Engineer: The chemical problem here is a surface that asks for two things at once. Greasy prolines, isoleucines and alanines sit beside two arginines that want negative partners, and a glutamate lies near one edge. A binder has to bury the first kind of surface without leaving the charges unanswered. The target is a DUF1330 domain-containing protein from bacteria, and the binder is a small helical protein of 83 residues.

Target sequence: MSVLVLVQGNPKPDKAEILQQYQQVARAVIGKHGGQPVARGSGIGSLHGAHKWQVGIVIRFPDEASVRAWYADPDYQKVLPLRDQAYGEGELEITMFQE

Starting binder sequence: SKHIKVLEEAKNAEEIYDFLAEVILKLLKEKKISKEDKKELNRLLFRLNNLVEDAWFSGDDEISEEIIELFYEVMKEYEKIKN

Engineer: How does the starting binder meet that surface?

Analyst: Mostly through its helix 3. Binder F46 sits against target P11, P13 and A16, with L45 beside it on A16 and E17. Binder N49 hydrogen-bonds to the backbone of A16. Further along, E53 forms a salt bridge with target R27 and D54 one with R40, while W56 covers R27, I30 and P37, and F57 covers P37, A39, R40, I57 and I59. From helix 2, L25 rests on E17. All these structures, and the direction of every binding change we discuss, come from computation; no measurement has confirmed them.

Engineer: Step one is L27I, in helix 2. Is the binder a worse binder with it than the template is?

Analyst: Yes, it is predicted to bind worse. Neither the old leucine nor the new isoleucine holds a steady contact with the target. Nearby, N49 gains a contact with A16 while F46 loses one, which doesn't settle the matter. An indirect effect through the binder's own packing is possible, but the contacts can't show it. The template stays as it was.

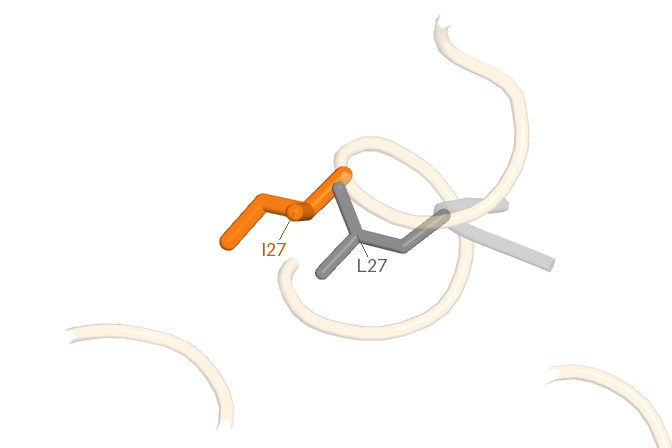
Close-up of L27I, with the old binder laid onto the new pose, the old side chain gray and the new one orange; target residues would be blue, but none is close enough to be drawn. Each close-up shows one of several predicted models, with close polar atoms joined by dashes; the text counts only contacts that most of the models share.

Engineer: Tell me what F57W, in helix 3, does to affinity for the target.

Analyst: Lowers it, and by a large margin in the prediction. Phenylalanine touches P37, A39, R40, I57 and I59. Tryptophan keeps all of those except A39, and its neighbour W56 loses I30. Both side chains are aromatic and greasy, so the likely trouble is size: the bulkier ring seems to suit this patch less well. F57 stays in the template.

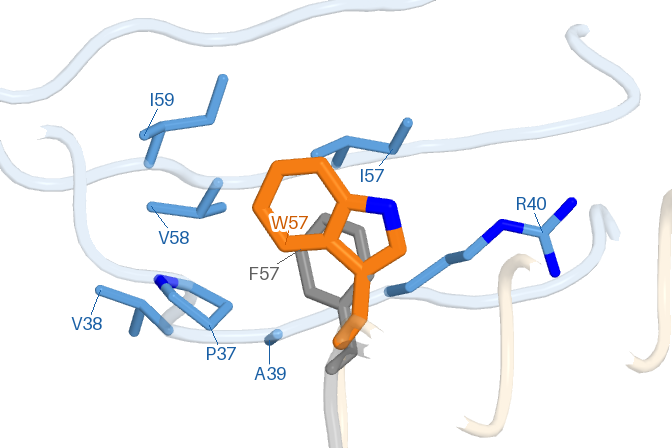
Close-up of F57W, with target residues P37, V38, A39, R40, I57, V58 and I59.

Engineer: Next is L28S+F46W, one mutation in helix 2 and one in helix 3. A colleague thinks this variant binds more poorly than the template. Is that true?

Analyst: Your colleague is right, according to the prediction. The odd part is that the contacts look richer. W46 keeps P11, P13 and A16, adds L19, and hydrogen-bonds to the backbone of P13. Binder Y78 and K82 both reach E17, K82 through a salt bridge. Against that, L28 had only a slight touch on E17, and S28 has none. The contact list doesn't explain the loss, and the pair can't be separated. Neither mutation is kept.

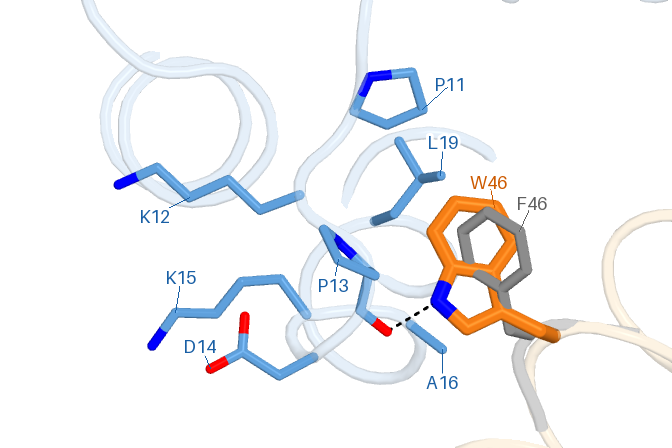
Close-up of F46W, with target residues P11, K12, P13, D14, K15, A16 and L19.

Engineer: Does F46Y+D54S, both in helix 3, favour binding or disfavour it?

Analyst: Disfavours it, by prediction. Y46 holds on to P13 but loses P11 and A16. S54 still hydrogen-bonds to R40, where D54 had a salt bridge. One plausible reason is that serine carries no charge to answer the arginine, though the tyrosine may matter as much. The template keeps F46 and D54.

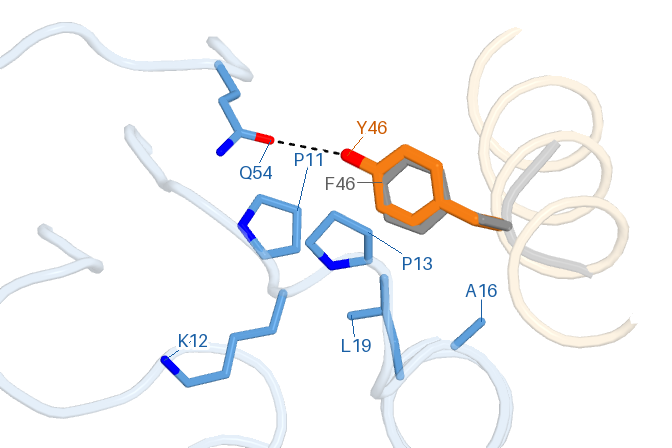
Close-up of F46Y, with target residues P11, K12, P13, A16, L19 and Q54.

Engineer: If the binder carried F46Y+E53T instead, would its binding get stronger?

Analyst: No, it is expected to weaken. Y46 again keeps only P13. At position 53, threonine still touches R40 but loses Q23 and the salt bridge with R27. Giving up a negative charge beside an arginine probably costs something, but the two mutations came together, so their shares are unknown. The template is unchanged.

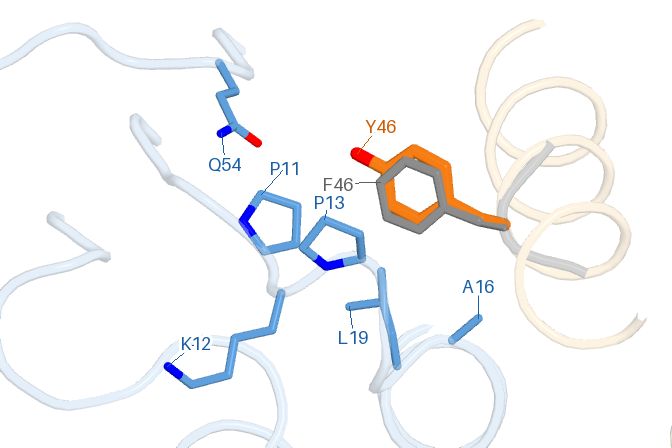
Close-up of F46Y from the F46Y+E53T variant, with target residues P11, K12, P13, A16, L19 and Q54.

Engineer: Now three in helix 3: F46E+V52S+F57R. Is this a worse binder than the template?

Analyst: Yes, far worse in the prediction. The modelled complex isn't reliable enough to say where the new side chains land, so only the old contacts can guide us. F46 and F57 both covered greasy surface, while V52 made no more than a slight contact with R27. Charged side chains are a poor match for greasy surface, and R57 would also bring a positive charge towards R40. That's an inference about the set, not a verdict on any one member. All three are dropped.

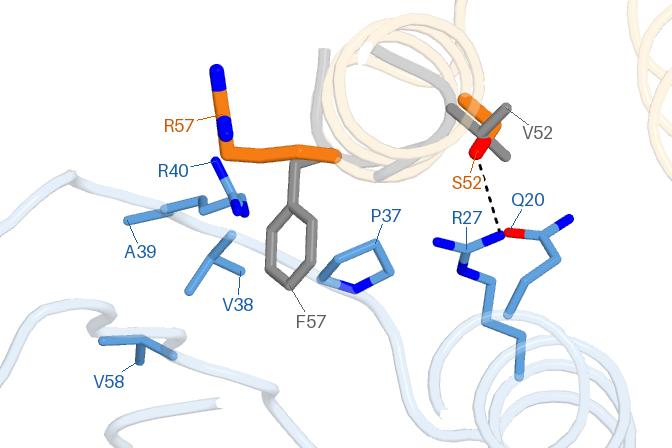
Close-up of F57R and V52S, with target residues Q20, R27, P37, V38, A39, R40 and V58.

Engineer: What does L45D, in helix 3, do to affinity?

Analyst: It lowers it, the prediction says. Leucine lies against A16 and E17. Aspartate still touches A16 and gains a hydrogen bond to the backbone of E17, yet that doesn't rescue it. The probable reason is charge: an acid has been placed next to the target's own acid. L45 remains in the template.

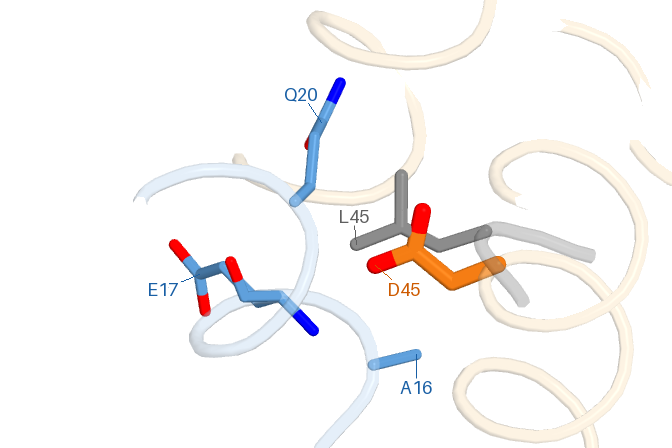
Close-up of L45D, with target residues A16, E17 and Q20.

Engineer: My colleague expects L28R+V52M+E53W to bind more poorly than the template. Do you agree?

Analyst: I do, since the predicted loss is large. Again the new side chains can't be placed with confidence. What we know is what stood there before: L28 and V52 made only slight contacts, with E17 and R27 respectively, whereas E53 touched Q23 and R40 and held R27 in a salt bridge. Losing that negative charge is a reasonable suspect, but nothing here isolates it. The template carries on without these mutations.

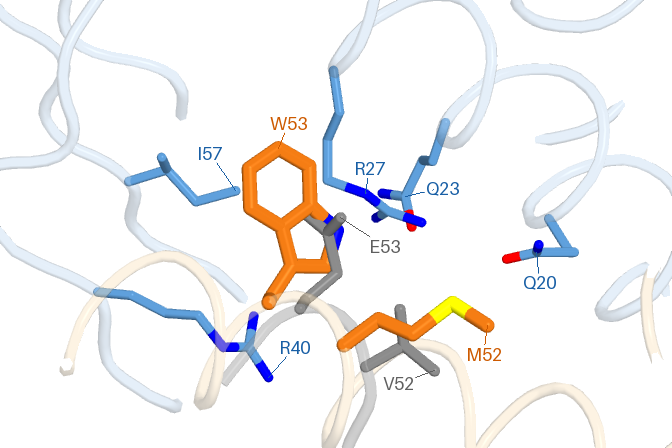
Close-up of E53W and V52M, with target residues Q20, Q23, R27, R40 and I57.

Engineer: L25H+N49I, then, in helices 2 and 3. Does it favour binding or disfavour it?

Analyst: Neither, it seems; predicted binding is about the same. H25 keeps its contact with E17 and adds hydrogen bonds to E17 and Q20. I49 gives up N49's hydrogen bond to the backbone of A16 but rests on A16, L19 and Q20. Greasy contact may be making up for the lost hydrogen bond, although a gain from one mutation could equally be hiding a cost from the other. With no clear improvement, the template stays put.

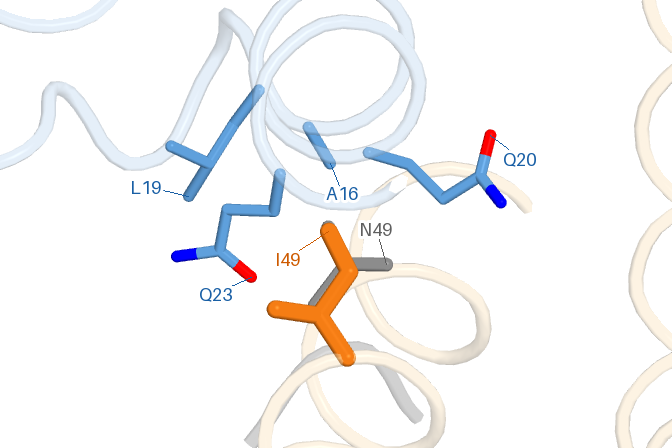
Close-up of N49I, with target residues A16, L19, Q20 and Q23.

Engineer: Would binding get stronger if the binder carried L45Y+E53M+F57Y, all in helix 3?

Analyst: No, it would weaken a great deal, by prediction. The variant has no trustworthy placement, so its new contacts can't be read. Before the change, L45 covered A16 and E17, E53 paired with R27, and F57 sat in the greasy patch around P37 and I57. Methionine can't supply E53's charge, and tyrosine brings a polar hydroxyl to F57's patch. Either could contribute, and the set doesn't say which. None is carried forward.

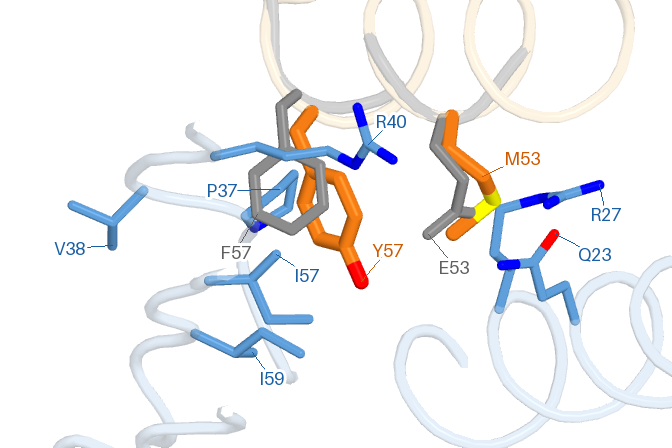
Close-up of F57Y and E53M, with the variant laid onto the earlier design's pose and target residues Q23, R27, P37, V38, R40, I57 and I59.

Engineer: And W56E, alone in helix 3? Is that a worse binder than the template?

Analyst: Yes, and the predicted drop is large. Tryptophan spreads over R27, I30 and P37. No confident position emerges for the glutamate, but it is small and charged where a broad aromatic had been. An acid near R27 sounds sensible, yet it evidently doesn't replace the greasy cover over I30 and P37. W56 stays.

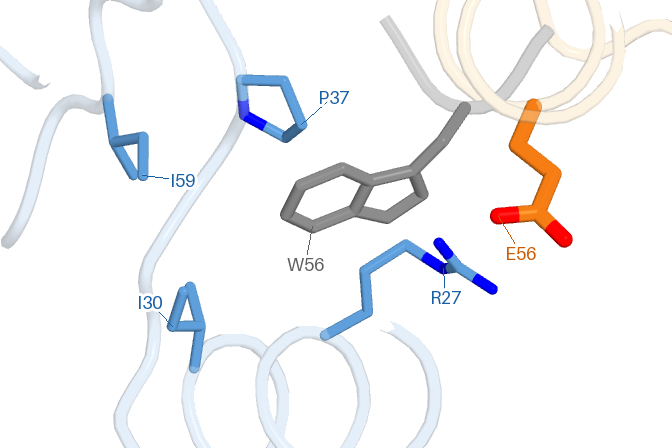
Close-up of W56E, with target residues R27, I30, P37 and I59.

Engineer: Tell me what N49V, on its own in helix 3, does to affinity.

Analyst: It raises it, in the prediction. Asparagine had its hydrogen bond to the backbone of A16 and a contact with Q20. Valine drops the hydrogen bond, keeps Q20 and adds L19. The likely gain is a greasy side chain against a leucine, with no polar group left to satisfy. Isoleucine at this position, tested alongside L25H, also reached L19 and came out level, which doesn't contradict that. V49 joins the template.

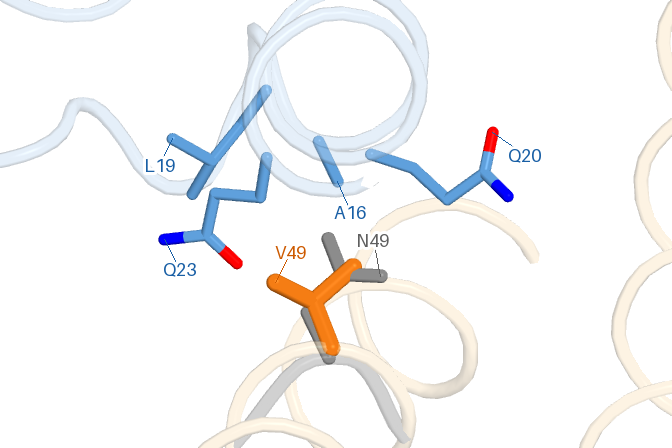
Close-up of N49V, with target residues A16, L19, Q20 and Q23.

Engineer: On that new template, F46M+V52E+Y78K, the last of these in helix 4. My colleague thinks it binds more poorly. Is that so?

Analyst: No, it is predicted to bind more strongly. E52 forms a salt bridge with R27, where valine had only a slight contact. M46 keeps P13, A16 and L19 but lets go of P11. Position 78 has no steady contact before or after. Around them, N42 gains D14, V49 gains A16 and E53 gains a hydrogen bond to Q23, while L25 and L45 lose their contacts with the E17 side. The new acid facing an arginine is the clearest chemical reason, but the three arrived together. All three are carried forward.

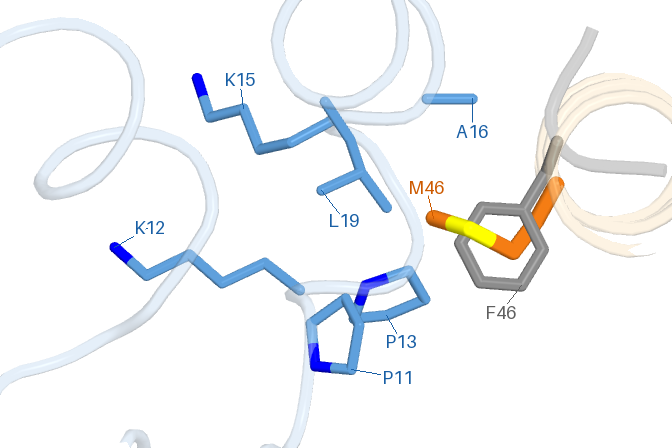
Close-up of F46M, with target residues P11, K12, P13, K15, A16 and L19.

Engineer: We saw D54S earlier with F46Y. By itself on this template, does it favour binding or disfavour it?

Analyst: Disfavours it, the prediction says. Serine again hydrogen-bonds to R40 in place of aspartate's salt bridge. With no other mutation to blame this time, the missing negative charge is the natural explanation. D54 stays in the template.

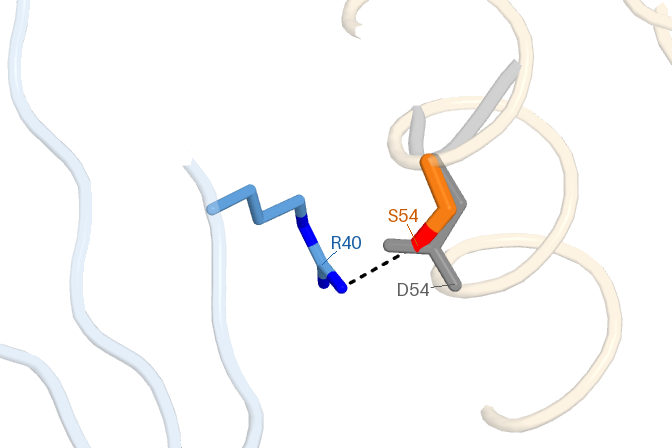
Close-up of D54S, with target residue R40.

Engineer: If the binder carried S64E+E69D, both in helix 4, would its binding get stronger?

Analyst: Yes, it is predicted to. S64 had a slight contact with R27, and E64 makes a salt bridge with it. Position 69 holds no steady contact either way. E52 gains a hydrogen bond and a contact with Q20, and N50 gains a contact with R40, while E53 loses its hydrogen bond to Q23 and a salt bridge with R40. Another acid for R27 is the plausible benefit, though E69D can't be ruled out as a contributor. Both enter the template.

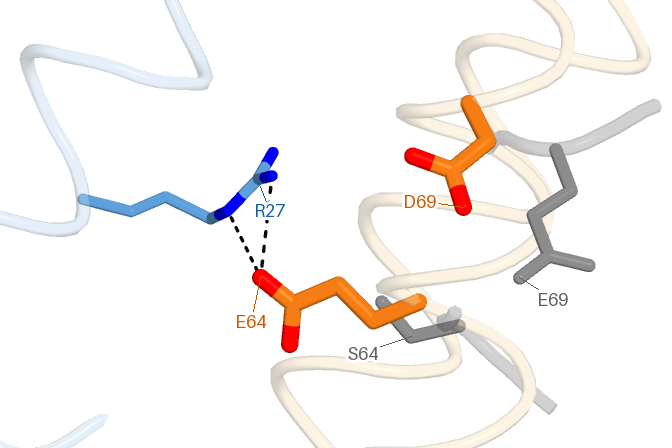
Close-up of S64E and E69D, with target residue R27.

Engineer: L27I returns, now with M75K from helix 4. Is L27I+M75K a worse binder than the template?

Analyst: No, it's predicted to bind better. Yet I27 still has no steady contact, and K75 only grazes E17, where M75 had grazed Q21. V74 even loses its contact with E17. A positive charge near that glutamate may help, but the contacts are too thin to explain the gain firmly. L27I looked harmful alone on the starting design, so its effect may depend on its surroundings. Both mutations are kept.

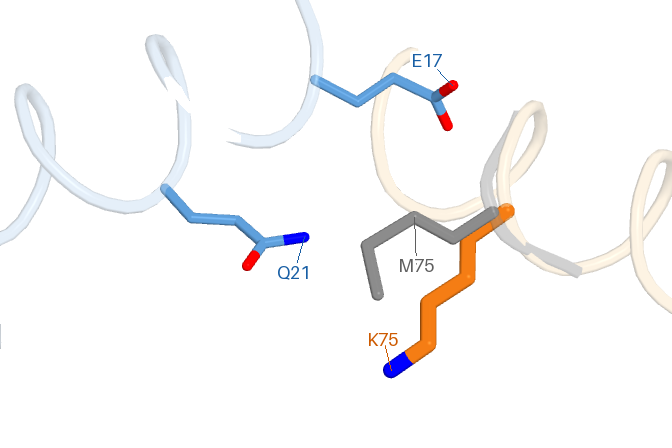
Close-up of M75K, with target residues E17 and Q21.

Engineer: What does E66K+I68A+E79K, all in helix 4, do to affinity?

Analyst: It leaves it about unchanged, by prediction. I68 rests on Q24, and A68 only brushes Q20 and Q24. Positions 66 and 79 have no steady contact before or after. The smaller side chain may cost little here, or another change may offset it. The template isn't replaced.

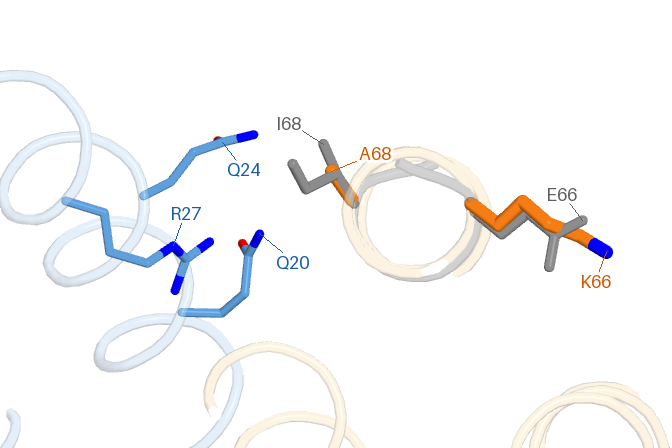
Close-up of I68A and E66K, with target residues Q20, Q24 and R27.

Engineer: So which design stands as the overall best?

Analyst: The one that took on L27I+M75K. It also carries N49V, F46M, V52E, Y78K, S64E and E69D, and is predicted to bind far better than the starting design.

Final binder sequence: SKHIKVLEEAKNAEEIYDFLAEVILKILKEKKISKEDKKELNRLLMRLVNLEEDAWFSGDDEIEEEIIDLFYEVKKEKEKIKN

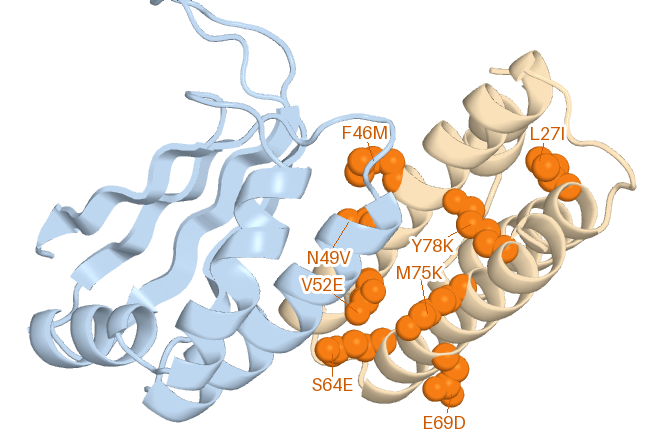
The whole final complex, with the target pale blue, the binder pale orange and the side chains that differ from the start shown as orange spheres.

Engineer: What does this target want from a binder, then?

Analyst: The predictions favour a helix 3 that alternates greasy and acidic contacts. At 57, keep phenylalanine over P37, A39 and I57: tryptophan alone did much worse, and arginine and tyrosine appeared only in combinations that failed badly. At 56, keep the broad tryptophan, since glutamate was a heavy loss.

Engineer: And the arginines?

Analyst: They favour acids. D54 answers R40, and serine fell short even when tested alone. E53 answers R27, and every variant without it did worse, though always with other mutations present. E52 and E64 add acids around R27, each within an improving set.

Engineer: That leaves the end near A16 and E17.

Analyst: Valine is favoured at 49, beside A16 and L19. Methionine at 46 came with an improving set, while tyrosine, tryptophan and glutamate came only with losing ones, so that preference is tentative. Avoid an acid at 45, next to E17. Lysine suits that glutamate better: in the final model K78 forms a salt bridge with it, though no step tested K78 alone. In short, the predictions favour greasy side chains on the prolines and isoleucines, acids on the arginines, and no acid beside E17.